Redesigning a nanobody against a Nudix hydrolase domain

The target is a Nudix hydrolase domain-containing protein: MFVLAWVTLEGEQKRKLGDGGKVVFVEHPKRGWEIPGGHLEPGETPEQALLRELKEETGLDGIIRHWNKEYYPKGWVAHVTTQVAEPEQWSVNDDKVRTVKWWDEIPPLIEWTREEFSDLTDWCFNL

The starting nanobody, numbered sequentially along its chain: QVQLQESGGGLVQAGGSLRLSCAASGSIHGINAMGWYRQAPGKEREFVATITRDGITNYADSVKGRFTISRDNAKNTVYLQMNSLKPEDTAVYYCAVEWSPPFDPDDVDIYWGQGTQVTVSS

Computed backbone of the complex, before any changes:
């Protein structure tokens, strides 16, 4: 089982990517831009894994607001809100994370599909 | 959940043709490759053909030149055109999809259809 984080800024009006919304992405050296996440470790709840992966990959803390348990067959996507508007002086201590950035549009992709992020931004907007 | 629905099987005379279809639905993001396997009575399930999202195909030697796999990414549907059918092609044909988490392409799961019978008479 895996978890993924759809991270938005707390207190902002809901907007879609490409229409004034912003979402946190992480850049993998080989896979390109993606959202934070990973597999559950033994003994973790989905919530523990989600917040651990978010912290490890972005340094952000956040509040899980909603789960999408239906989008992927073996994984869940969480809408997470954070109070941190811009991560400054991000130290990348993880070989799997090159850059962490707020994007206001779907970023250039390598492994991921535009449909995934288009579907997730629509899902979050309708929450 | 990934759901697979096969169609197009049936009875055909040797030398004839059939076209199998398999539509994937449900949680379809993460499907990397789609393909066909077959199982004859008393034998193990064997590979027939696969096609990647980018259209790269692979065939078992026993079907090369006779079978053609294709896919329609917009419909999440894979097709198997079977020409010059032989009695040894008689089997239940299973649709299969390879699925991976988007962040871990090496973590492959396989989802199977219920199968469709193909019978080739002499």

Every structure and binding outcome here is a computed prediction, not an experimental measurement.

1. In the binder's CDR3, Asp109 forms a salt bridge with target Lys74, and Tyr111 rests on target Pro73. Do phenylalanine in place of Asp109 and leucine in place of Tyr111 make the binder less effective? No, it is predicted to be more effective, and becomes the running best. The new residues keep the same partners, with phenylalanine perhaps favoring lysine's hydrocarbon stem. Binder Gln1 also gains contact with target Glu70 and Tyr71, while binder Ser27 loses its earlier contacts. Neither substitution can be credited alone.

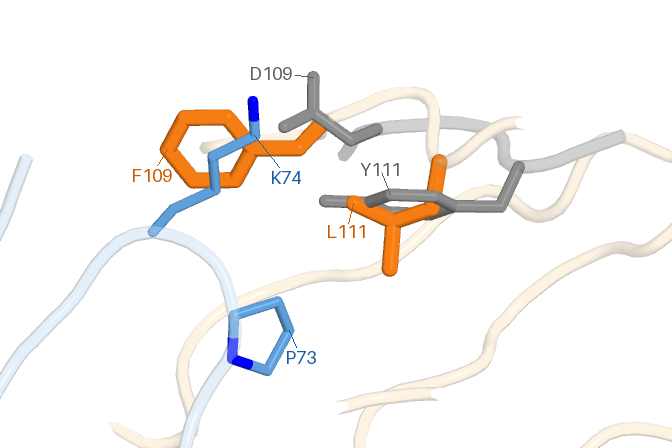
Phenylalanine at 109 and leucine at 111 beside target Pro73 and Lys74, with old side chains gray, new ones orange and target residues blue. Only one of the repeated predictions is pictured each time, with dashes for its possible hydrogen bonds; only those that persist from model to model count as bonds in the text.

2. Binder Leu111 lies against target Pro73. Could isoleucine in its place cost some grip? No, the predicted grip stays about the same, so leucine remains. Isoleucine also reaches Pro73, suggesting that either branching pattern suits this nonpolar contact.

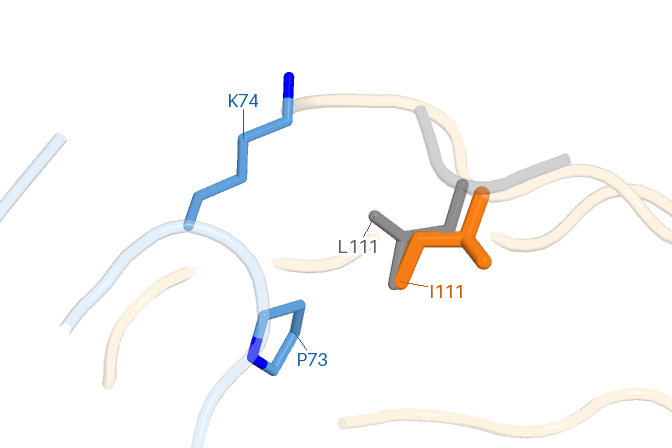
Isoleucine in place of Leu111, with target Pro73 and Lys74.

3. Binder Ser27, in CDR1, now hydrogen-bonds to the backbone of target Tyr71, while Pro102, in CDR3, nestles against target Tyr72 and Trp112. Do lysine in place of Ser27 and asparagine in place of Pro102 leave the target bound more firmly? No, far less firmly in the prediction, and both are dropped. The model cannot place this variant reliably. Losing a rigid, nonpolar ring beside aromatic residues may hurt, but so may the lysine.

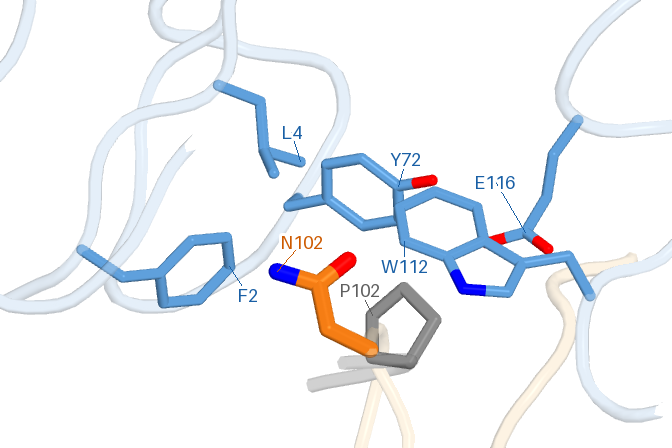
Asparagine in place of Pro102, overlaid on the earlier design's pose near target Tyr72 and Trp112.

4. Binder Ser27 still has its hydrogen bond to target Tyr71. Would valine in place of Ser27 be preferred over the running best? Yes, it is predicted to bind better and is carried forward. Valine gives up the bond and settles against target Tyr71 and Tyr72, whose aromatic surfaces probably suit a small hydrophobic neighbor.

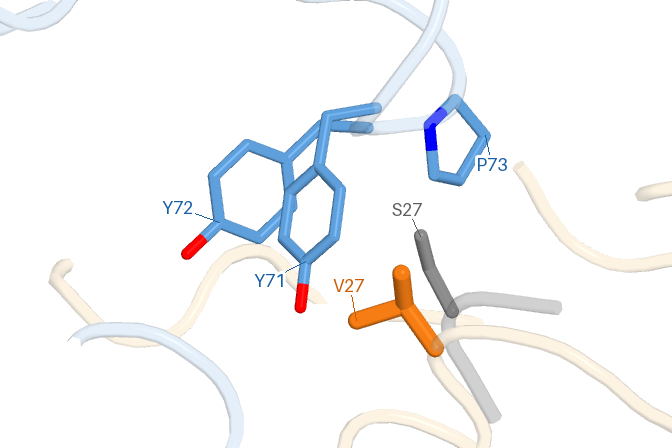
Valine in place of Ser27, with target Tyr71, Tyr72 and Pro73.

5. Asp104 and Asp107, in the binder's CDR3, each hydrogen-bond to target His39. How would tyrosine in place of both change the interaction? It would greatly weaken predicted binding, so the aspartates stay. Tyr104 touches His39 without the bond, and Tyr107 finds no lasting partner. The binder shifts, drawing its Val27 and Pro102 off target Tyr72. Lost polar anchoring or added bulk could be responsible.

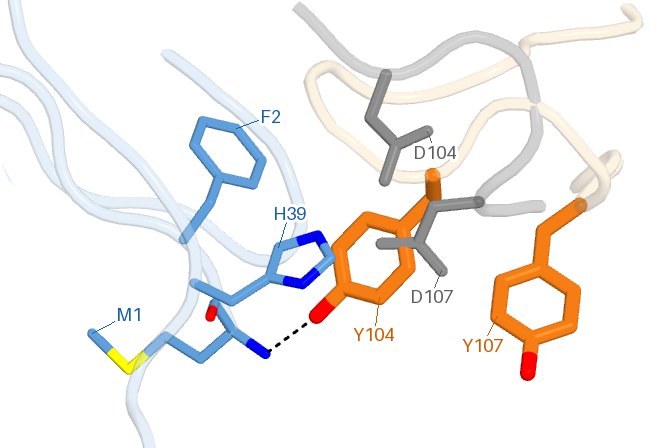
Tyrosines in place of Asp104 and Asp107, with target Met1, Phe2 and His39.

6. Binder Pro102 sits against target Tyr72 and Trp112. Is a variant with arginine in its place worth synthesizing for tighter binding? No, it is predicted to bind worse and is set aside. Arginine forms salt bridges with target Glu34 and Glu57, but also approaches the like charge of target Arg31. The binder moves, and its Val27 leaves target Tyr71 and Tyr72. The salt bridges apparently cannot repay the lost aromatic contacts.

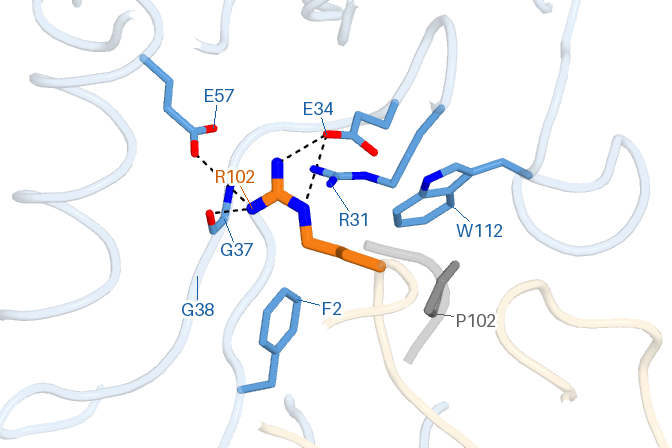
Arginine in place of Pro102, with target Arg31, Glu34, Gly37 and Glu57.

7. In the binder's CDR3, Pro101 touches target Phe2, and Pro102 meets target Tyr72 and Trp112. Do phenylalanine in place of Pro101 and methionine in place of Pro102 render the binder less effective? Yes, far less by prediction, and the prolines stay. No dependable binding arrangement emerges. Both replacements are hydrophobic, so the prolines' compactness or stiffening of the loop may be what matters.

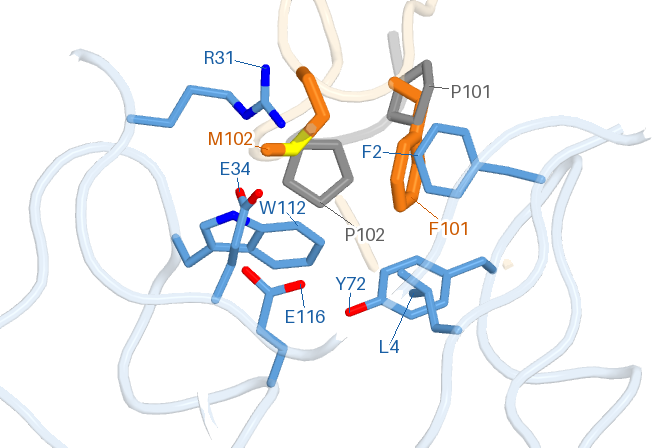
Phenylalanine at 101 and methionine at 102, with target Phe2, Tyr72 and Trp112.

8. Binder Phe109 leans on target Lys74, and Leu111 now touches both target Pro73 and Lys74. Could glutamate in place of Phe109 and tyrosine in place of Leu111 cost some grip? Yes, the predicted grip loosens greatly, and the running best stands. The model finds no trustworthy placement. Nonpolar contact with Lys74 may outweigh charge pairing, though the start had a similar acid and tyrosine, so the size of the loss is unexplained.

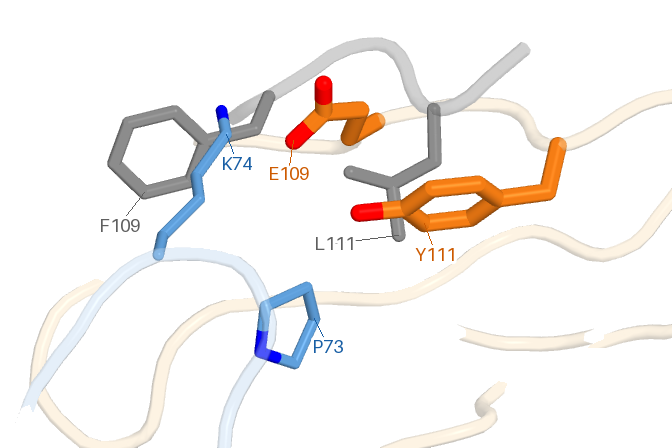
Glutamate at 109 and tyrosine at 111, with target Pro73 and Lys74.

9. Trp99, in the binder's CDR3, spans target Phe2, Tyr72 and Pro73. Does phenylalanine in its place leave the target held more firmly? No, less firmly according to the model, so tryptophan is retained. Phenylalanine reaches the same residues, but its smaller ring probably fills the space less fully. Binder Gln1 also loses its hold on target Glu70 and Tyr71.

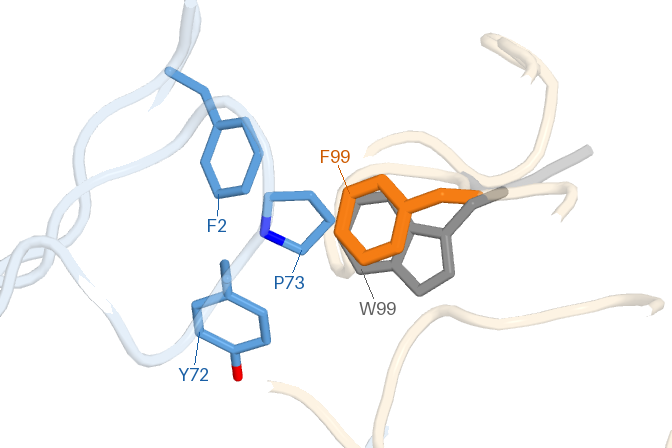
Phenylalanine in place of Trp99, with target Phe2, Tyr72 and Pro73.

10. Binder Asp107 touches and hydrogen-bonds to target His39. Would histidine in place of Asp107 be preferred for engaging the target? Yes, it is predicted to bind better and joins the running best. Histidine lies against His39 without the bond, and binder Phe109 now also reaches target Phe2. A compact ring may help this stretch of loop fit more closely.

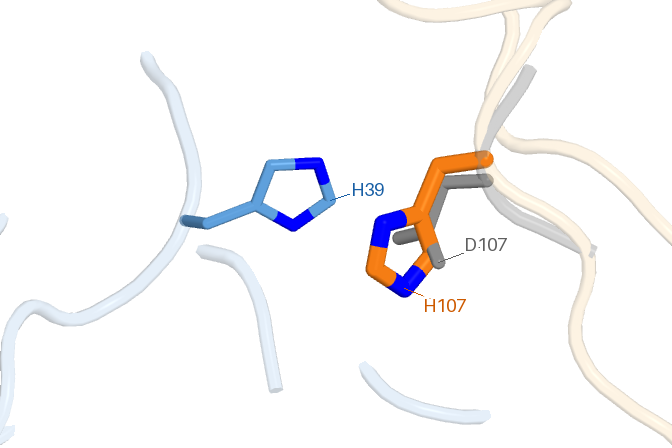
Histidine in place of Asp107, with target His39.

11. Binder Pro102 contacts target Tyr72 and Trp112, while Leu111 covers target Pro73 and Lys74. How would valine in place of Pro102 and proline in place of Leu111 change the interaction? They would weaken it greatly, the model predicts, and neither is kept. The variant cannot be positioned with confidence. Removing one backbone constraint and adding another could distort CDR3, though the two effects cannot be separated.

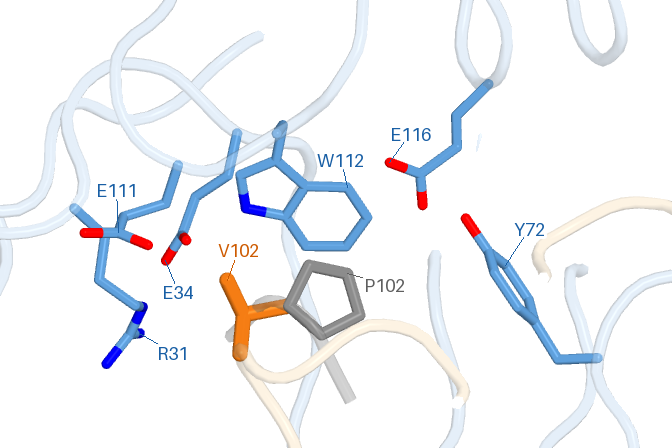
Valine in place of Pro102, with target Tyr72 and Trp112.

12. Binder Trp99 meets target Phe2, Tyr72 and Pro73, and Phe109 meets target Phe2 and Lys74. Are isoleucine in place of Trp99 and tyrosine in place of Phe109 worth synthesizing together? No, predicted binding is far worse, and both are discarded. Tyrosine keeps its predecessor's partners, but isoleucine retains only Pro73, and binder Gln1 lets go of target Glu70 and Tyr71. Losing the broad ring is the likelier cause, consistent with round 9.

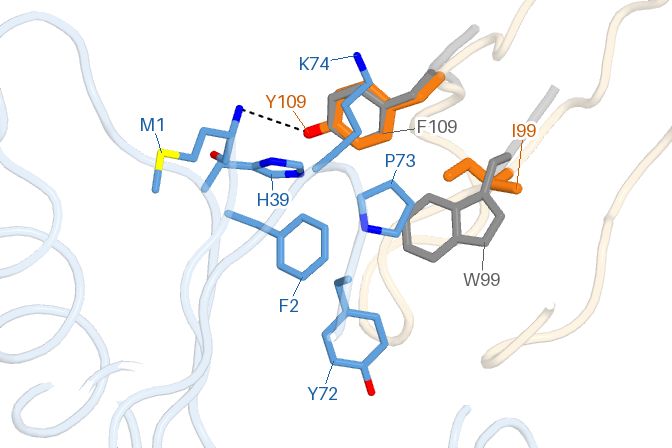
Isoleucine at 99 and tyrosine at 109, with target Phe2, Tyr72, Pro73 and Lys74.

13. Binder His107 rests on target His39, and Phe109 on target Phe2 and Lys74. Do tyrosine in place of His107 and glutamate in place of Phe109 make the binder less effective? Yes, it is predicted to be less effective, so the running best is unchanged. Tyrosine still meets His39. Glutamate touches Lys74 without forming a salt bridge and misses Phe2, while binder Leu111 slips off Lys74. Reduced nonpolar contact is a plausible cause, although tyrosine may contribute.

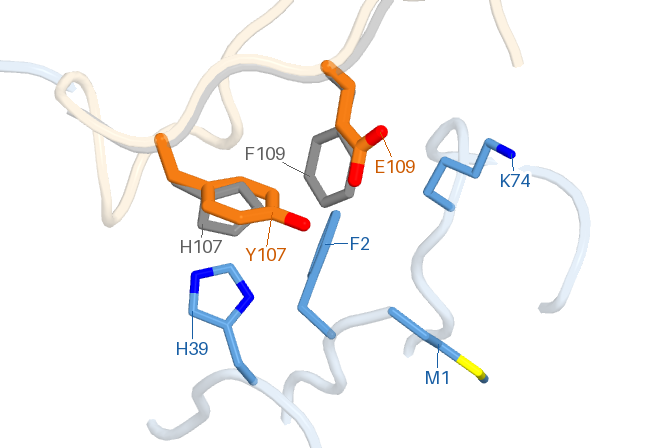
Tyrosine at 107 and glutamate at 109, with target Phe2, His39 and Lys74.

14. Binder Leu111 lies across target Pro73 and Lys74. Could serine in its place cost some grip? Yes, the modelled grip loosens greatly, and leucine stays. Serine makes no persistent contact, and binder Gln1 loses target Glu70 and Tyr71. Serine is probably too short and polar to cover the patch that leucine and isoleucine both reach.

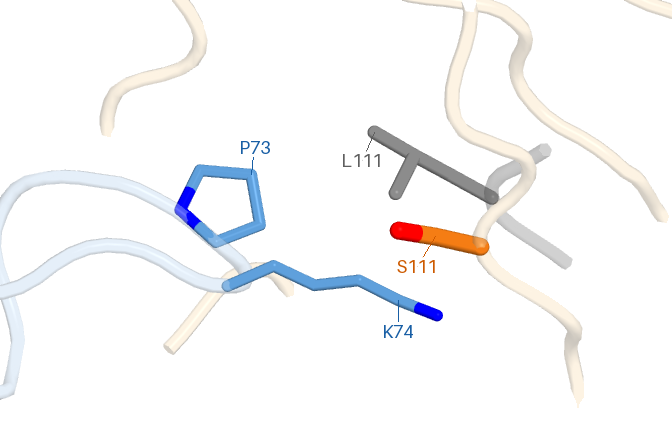
Serine in place of Leu111, with target Pro73 and Lys74.

15. Ile110, in the binder's CDR3, only grazes target Lys74. Does glutamine in its place leave the target bound more firmly? No, about as firmly in the prediction, so isoleucine remains. Glutamine likewise just brushes Lys74, suggesting that this side chain contributes little to the interface.

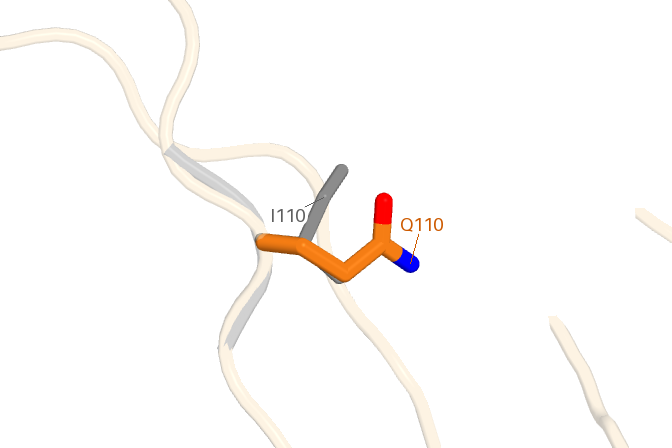
Glutamine in place of Ile110, with no target residue near enough to be drawn.

The best design overall comes from round 10 and carries Val27, His107, Phe109 and Leu111. It is predicted to bind far better than the start, with a confidently modelled interface.

Its sequence is: QVQLQESGGGLVQAGGSLRLSCAASGVIHGINAMGWYRQAPGKEREFVATITRDGITNYADSVKGRFTISRDNAKNTVYLQMNSLKPEDTAVYYCAVEWSPPFDPDHVFILWGQGTQVTVSS

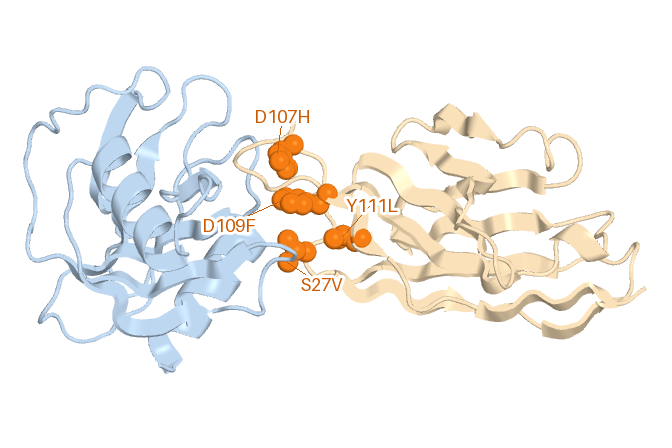
The final complex, with the target pale blue, the binder pale orange and side chains that differ from the start as orange spheres.

So what does this target want? The predictions favor close, largely nonpolar contact with its Phe2 and its stretch from Tyr71 to Lys74. On the binder, that means a small hydrophobic residue at 27, tryptophan's broad ring at 99, and leucine or isoleucine at 111. They also favor proline at 102, histidine at 107 against target His39, and apparently phenylalanine at 109, which is never tested alone.

Binder Pro101 and the hydrogen-bonding Asp104 seem worth keeping, though each is changed only alongside another residue. Binder Phe103, which contacts target Phe2, Leu4, Gly38 and His39, goes untested, as do Gln1, Val2 and His29. Position 110 tolerates a polar replacement. The predictions argue against shrinking 99, putting a small polar residue at 111, or trading nonpolar contact for charge at 102 and probably 109.